The target is FK506-binding protein 1 from Aspergillus oryzae.

Target sequence: MGVERKIITRGSGPSPASGDKVSIHYTGWIYDPKKANKGFQGKQFDSSRSPGRGPLVVNIGQGKVIKGWDEGVMQMSLGEKSTLTITPDYGYGDKAAGKIPANSTLIFEVELLKIN

Starting nanobody, numbered sequentially along the chain: QVQLQESGGGLVQAGGSLRLSCTTSGFSSDDYAMSWFRQAPGEEREFVGAIIWSGGSTYYADSVKGRFTISRDNAKNTFYLQMNSLKTEDTAVYYCAALPLLFVDLRSPENYEYWGQGTQVTVSS

In silico complex, binder last:
Amino acid sequence: MGVERKIITRGSGPSPASGDKVSIHYTGWIYDPKKANKGFQGKQFDSSRSPGRGPLVVNIGQGKVIKGWDEGVMQMSLGEKSTLTITPDYGYGDKAAGKIPANSTLIFEVELLKIN
Amino acid sequence: QVQLQESGGGLVQAGGSLRLSCTTSGFSSDDYAMSWFRQAPGEEREFVGAIIWSGGSTYYADSVKGRFTISRDNAKNTFYLQMNSLKTEDTAVYYCAALPLLFVDLRSPENYEYWGQGTQVTVSS
Repeated sequence: MGVERKIITRGSGPSPASGDKVSIHYTGWIYDPKKANKGFQGKQFDSSRSPGRGPLVVNIGQGKVIKGWDEGVMQMSLGEKSTLTITPDYGYGDKAAGKIPANSTLIFEVELLKIN
Repeated sequence: QVQLQESGGGLVQAGGSLRLSCTTSGFSSDDYAMSWFRQAPGEEREFVGAIIWSGGSTYYADSVKGRFTISRDNAKNTFYLQMNSLKTEDTAVYYCAALPLLFVDLRSPENYEYWGQGTQVTVSS
């Protein structure tokens, strides 16, 4: 349970510490166990890469974002692109959030662009 | 283009009521927490309350609990702030703002992605 990280592209820089300001591009899907051949990516619910948007900027490890991000992103290195698979207790829990049903496991593809 | 447009501000006597509207376009507000902030002259922006699409969950600052109600009309892409029992200390510019649902801290204005231009509410004694 929690967050599982799978590296797509290795980074070469440091990892962020709690409180560091990070810039991240991401895309998020609802986990679909029937889509193993597509990395379990079900319905997409958000992307920072959509037209008119830019990277998400946040002080990580401070409870500003879902728990799976706070823990998962701090294990990434600068320049890394990874998949984060986040169980509901590290995501939105037993309550629906926008397009995300209650008790959803989430898949994020995240790229750590900048620290401070 | 993304737009948040507040309306409904004005002058009202203490004890009175006023309803603000925030009309949204250019994005899916279902994917955001939609919030109201206010700013009195010389002060920082202050969280007033928020609504999250799922189940219509609402959250309020202690200073407005029981007096203010946030609601939405999905058919009109509009969010409302119903303000009752108004006090002179409620005088401020009121802003509608949108926060990506990835964020769980509703009270920090620096994390909000989109902002309206504000509408003035003045409460006279």

All structures and outcomes here rest on computed predictions of the interface, not on measurements.

Carrying S28D/E113Q, the binder is predicted to attach more firmly than the starting design. In CDR1, Ser28 only grazes target Lys99, whereas Asp28 forms a salt bridge with it. In CDR3, Gln113 trades the glutamate's salt bridge to target Arg53 for hydrogen bonds to the target backbone at Pro55 and Val57, and binder Tyr32 and Tyr114 now bond to that arginine. Either substitution could supply the gain, and both are kept.

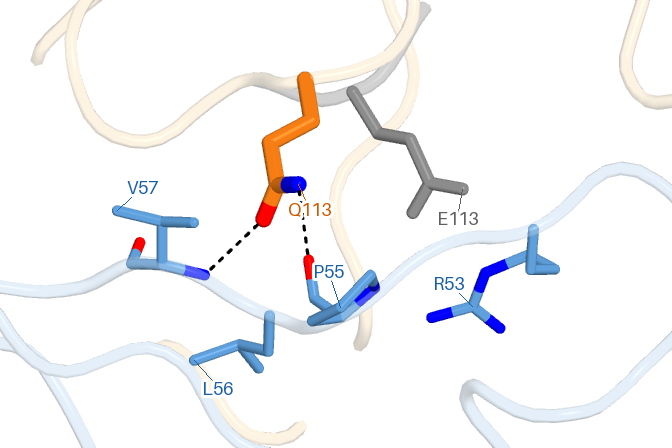
E113Q is shown with the old side chain in gray, the new one in orange and target Arg53, Pro55, Leu56 and Val57 in blue. Dashes in these pictures mark polar contacts in a single prediction; the text counts only contacts that most of the models share.

S54L/V104M renders the binder far weaker in predicted binding than the best design so far. Before the change, binder Ser54 hydrogen-bonds to the backbone of target Gly98, and binder Val104 lies against target Lys64, Val65 and Ile66. Larger side chains may not fit there, but the mutant cannot be placed reliably on the target, so the cause is uncertain. It is discarded.

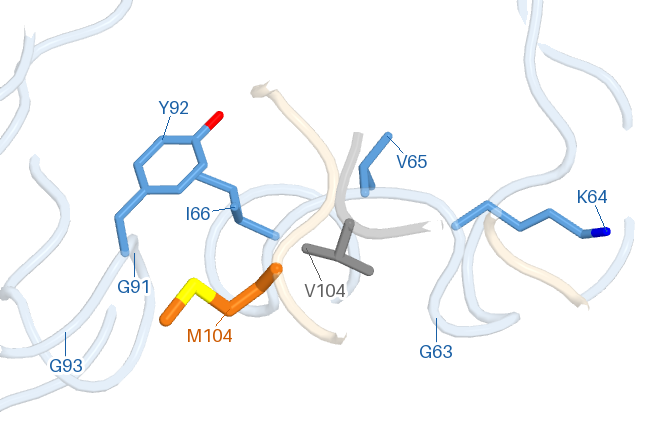
V104M is shown beside target Lys64, Val65, Ile66 and Tyr92.

I52M/F103Y/D105Y is expected to disfavor complex formation strongly and is dropped. Binder position 52 makes no lasting contact either way, while Tyr105 engages target Lys64. Binder Tyr103 gains a hydrogen bond to the backbone of target Val57 but loses the phenylalanine's contact with target Val65. A hydroxyl may suit this nonpolar patch poorly, although the loss of binder Asp28's salt bridge could also matter.

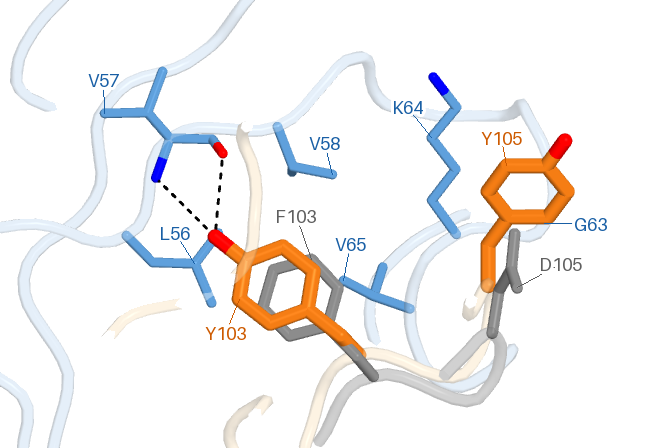
F103Y and D105Y are shown with target Leu56, Val57, Val58, Lys64 and Val65.

Mutant N111D has slightly higher predicted affinity than the best design so far. Binder Asn111 hardly reaches target Lys64, but the similarly sized aspartate rests against it and forms a salt bridge. This pairing of charges plausibly explains the small gain, and Asp111 is carried forward.

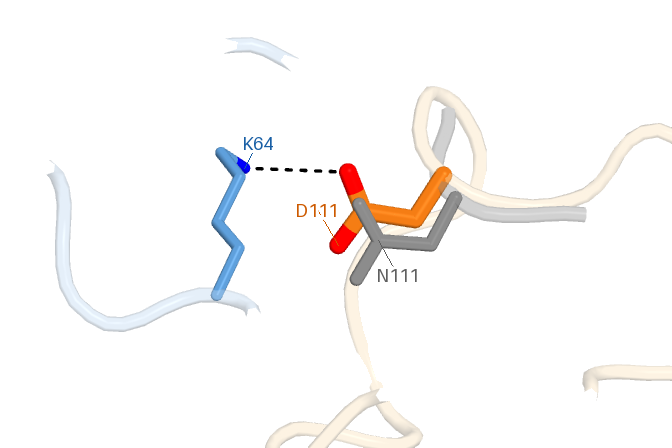
N111D is shown beside target Lys64.

With Y32W/D105N/L106R, the binder is expected to attach about as firmly as the best design so far. Binder Trp32 replaces the tyrosine's hydrogen bond to target Arg53 with packing and also bonds to target Asp46, while binder Asn105 and Arg106 offer little contact. Losses elsewhere, including the salt bridge from binder Asp28 to target Lys99, may offset any benefit. The mutant is not adopted.

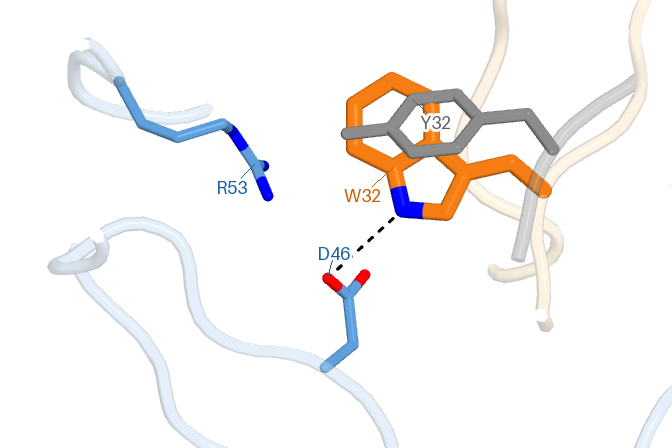
Y32W is shown with target Asp46 and Arg53.

S29L/Y32W/M34L makes the nanobody a more potent binder in the prediction, and it becomes the best design so far. Binder Trp32 again lies against target Arg53, a reasonable partner for a broad aromatic ring. Binder positions 29 and 34 make no persistent target contact before or after, so the leucines may act by shaping CDR1. Since Y32W also appears in the preceding, neutral mutant, it cannot take the credit alone.

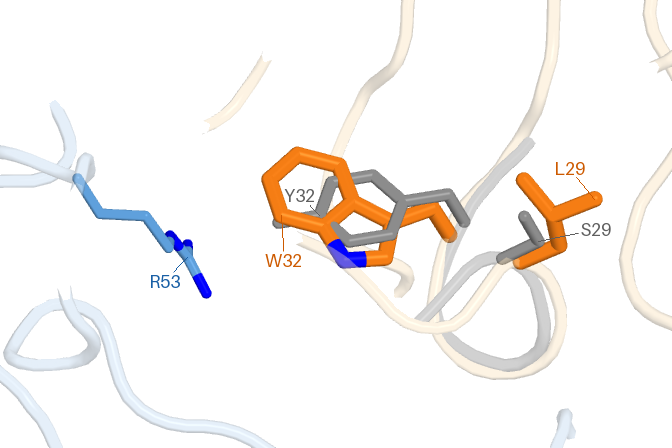
Y32W and S29L are shown with target Arg53.

D30T/L101V likely leaves complex formation about unchanged by computation, so it is not kept. Binder Val101 preserves the leucine's backbone hydrogen bond to target Tyr92 and adds packing against target Phe45, Tyr92 and Ala97. Binder Thr30 meets target Lys99, where Asp30 only brushes target Gly98, but binder Asp31 loses its salt bridge to that lysine. New contacts need not add up to a better design.

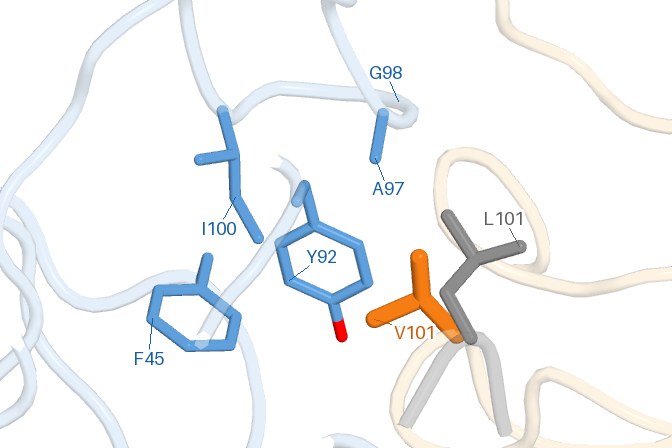
L101V is shown among target Phe45, Tyr92, Ala97 and Ile100.

For W53T/F103V/D111E, modelled affinity is slightly lower than for the best design so far, which stands. Binder Thr53 gives up most of the tryptophan's contact with target Ala96, Ala97 and Gly98. Binder Val103 holds target Leu56 but no longer reaches Val58, Lys64 or Val65, and binder Glu111 touches target Lys64 without a salt bridge. Any of these losses could contribute.

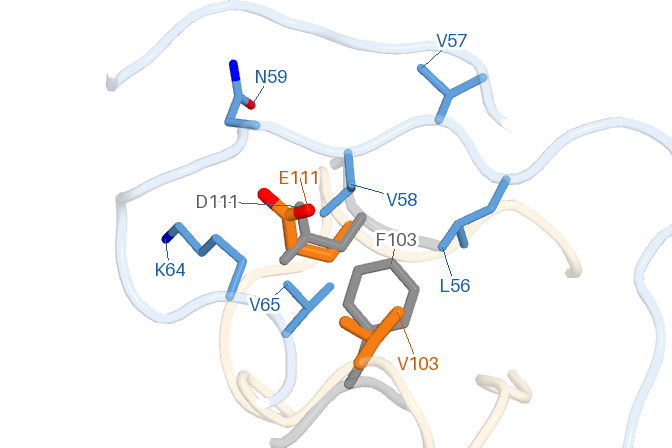
F103V and D111E are shown with target Leu56, Val58, Lys64 and Val65.

Carrying D31I, the binder is predicted to hold the target more firmly, and the substitution is kept. Binder Asp31 forms a salt bridge with target Lys99, whereas Ile31 settles against target Asp46, Ala97 and Ile100. Binder Asp30 also gains a hydrogen bond to the backbone of target Lys99. Burying a branched nonpolar side chain seems to be worth more here than an ion pair that competes with water.

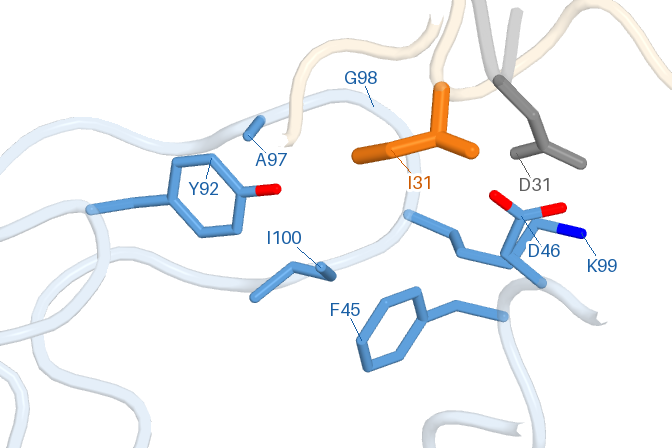
D31I is shown with target Asp46, Ala97, Lys99 and Ile100.

W32N/L101D renders predicted binding far weaker than in the best design so far and is rejected. Binder Asn32 loses the tryptophan's contact with target Arg53. Binder Asp101 keeps the backbone hydrogen bond to target Tyr92 but brings a charge into largely nonpolar surroundings, where shedding water is probably costly. The two effects cannot be separated.

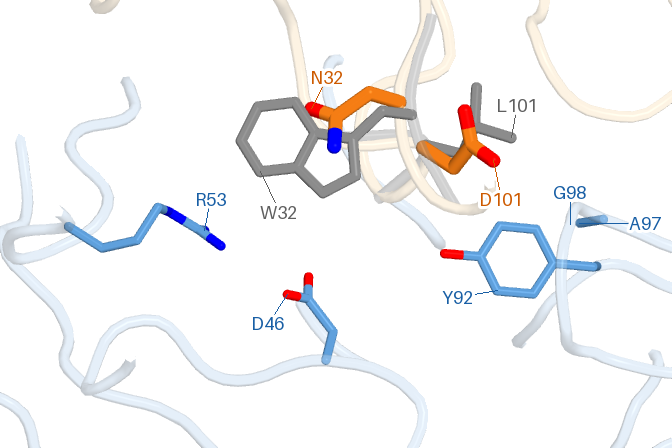
L101D and W32N are shown with target Asp46, Arg53, Tyr92 and Ala97.

L101Y/L102Y/F103T is predicted to disfavor complex formation heavily and is set aside. In the best design so far, Leu102 sits among target Tyr26, Ile66, Trp69 and Phe108, while binder Leu101 bonds to target Tyr92 and binder Phe103 covers target Leu56, Val58 and Val65. The tyrosines may crowd the pocket and the threonine may leave the patch bare, but no dependable arrangement of the mutant complex emerges to confirm this.

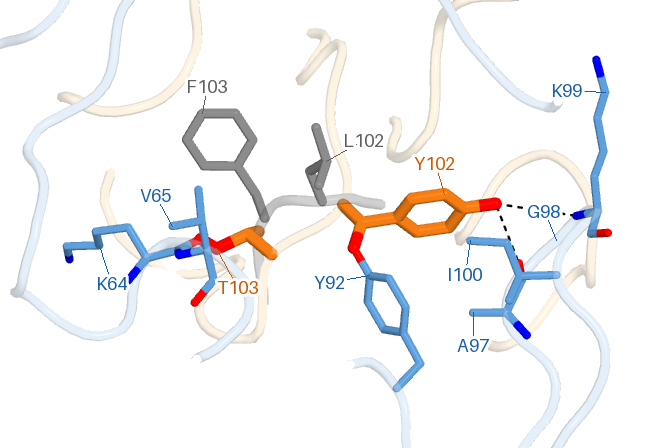
L102Y and F103T are shown with target Lys64, Val65, Tyr92 and Ala97.

Mutant Y114W has lower computed affinity than the best design so far, so binder Tyr114 stays. The tyrosine hydrogen-bonds to target Arg53, whereas the tryptophan leans on target Arg53 and Leu56. Binder Leu101 also loses its bond to target Tyr92, and binder Glu110 its salt bridge to target Lys64. The added packing apparently does not repay these polar losses.

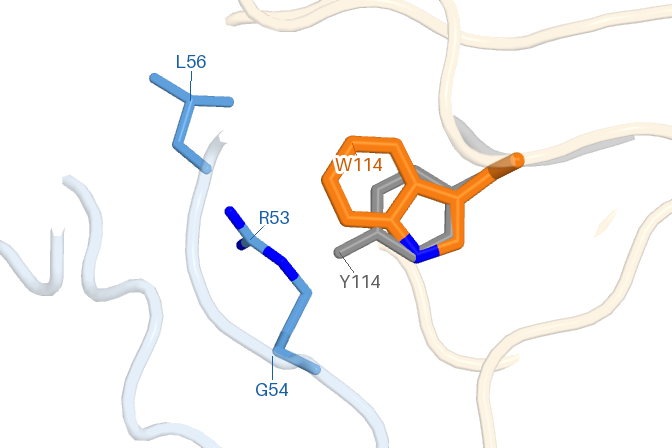
Y114W is shown beside target Arg53, Gly54 and Leu56.

With I31A, the binder is expected to attach less firmly, so Ile31 is retained. The alanine touches target Phe45 but gives up the isoleucine's contacts with target Asp46, Ala97 and Ile100. This suggests that removing the original charge is not enough, and that the position also needs nonpolar bulk.

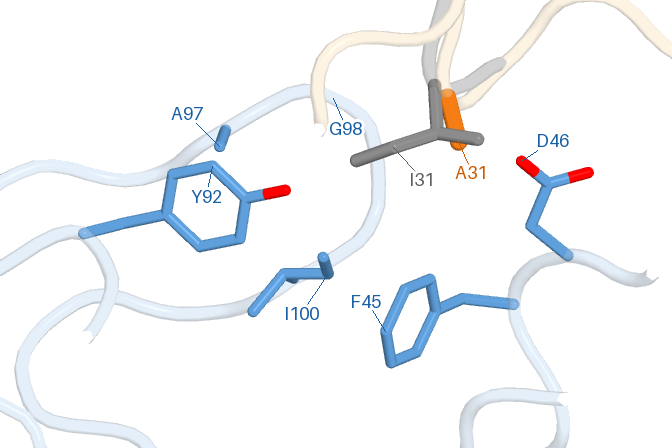
I31A is shown with target Phe45, Asp46, Ala97 and Ile100.

I31D/D111N/Q113E makes the binder far less potent in modelled binding and is discarded. It restores starting residues in place of those that pack against target Ile100, pair with target Lys64 and bond to the target backbone at Pro55 and Val57. Losing these interactions together could explain the drop, but the mutant's placement is too uncertain to show its contacts.

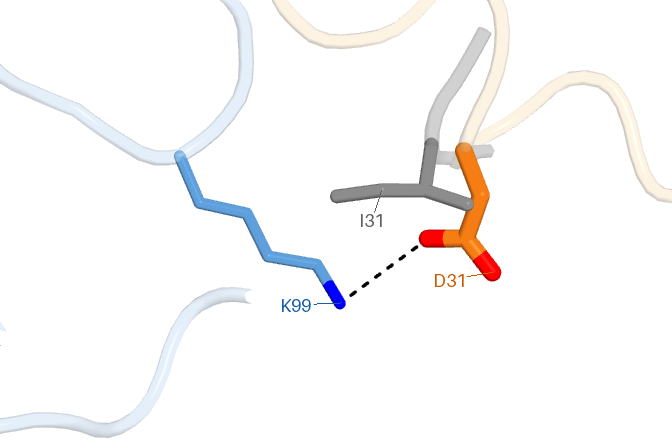
I31D is shown near target Lys99, with the old binder laid onto the new pose.

I31D/L101G is expected to disfavor complex formation relative to the best design so far and is not kept. Binder Asp31 regains its salt bridge to target Lys99 at the expense of the isoleucine's packing, while binder Gly101 preserves the backbone bond to target Tyr92. Reversing D31I may be enough to explain the loss, so the effect of glycine remains unclear.

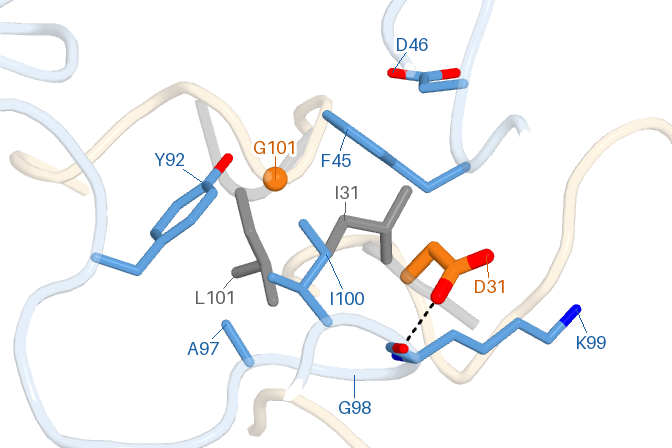
I31D and L101G are shown with target Asp46, Tyr92, Ala97, Lys99 and Ile100.

The best design overall carries S28D/S29L/D31I/Y32W/M34L/N111D/E113Q. It is predicted to bind far better than the starting nanobody, and its interface is modelled with confidence.

Final sequence: QVQLQESGGGLVQAGGSLRLSCTTSGFDLDIWALSWFRQAPGEEREFVGAIIWSGGSTYYADSVKGRFTISRDNAKNTFYLQMNSLKTEDTAVYYCAALPLLFVDLRSPEDYQYWGQGTQVTVSS

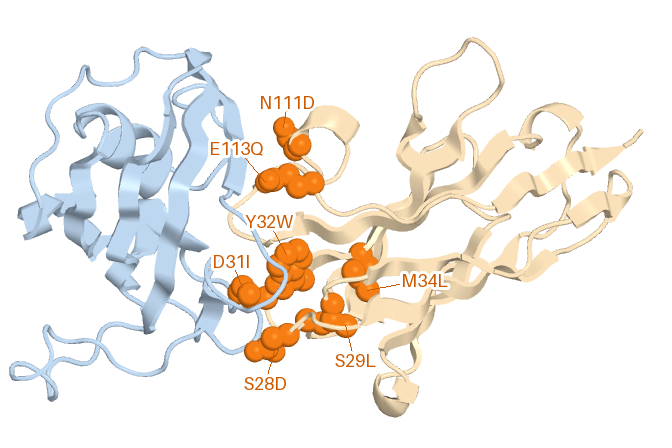
The final complex is shown with the target in pale blue, the binder in pale orange and the side chains that differ from the start as orange spheres.

The predictions favor a binder with a nonpolar CDR3 core. Binder Leu102 fills the target's aromatic pocket, Phe103 covers target Leu56, Val58 and Val65, and the backbones of binder residues 101, 102 and 104 supply hydrogen bonds. In CDR1, the evidence is clearest for a bulky aliphatic residue at 31, while Trp32 is favored in company with Leu29 and Leu34.

Around this core, the preferred design offers Asp28 to target Lys99, Asp111 to target Lys64, the amide of Gln113 to the target backbone and Tyr114 to target Arg53. The predictions argue against alanine or aspartate at binder position 31 and tryptophan at 114. Less certainly, because these substitutions are tested only in combination, they also discourage a charge at 101, tyrosines at 101 and 102, and replacing Phe103 or Val104.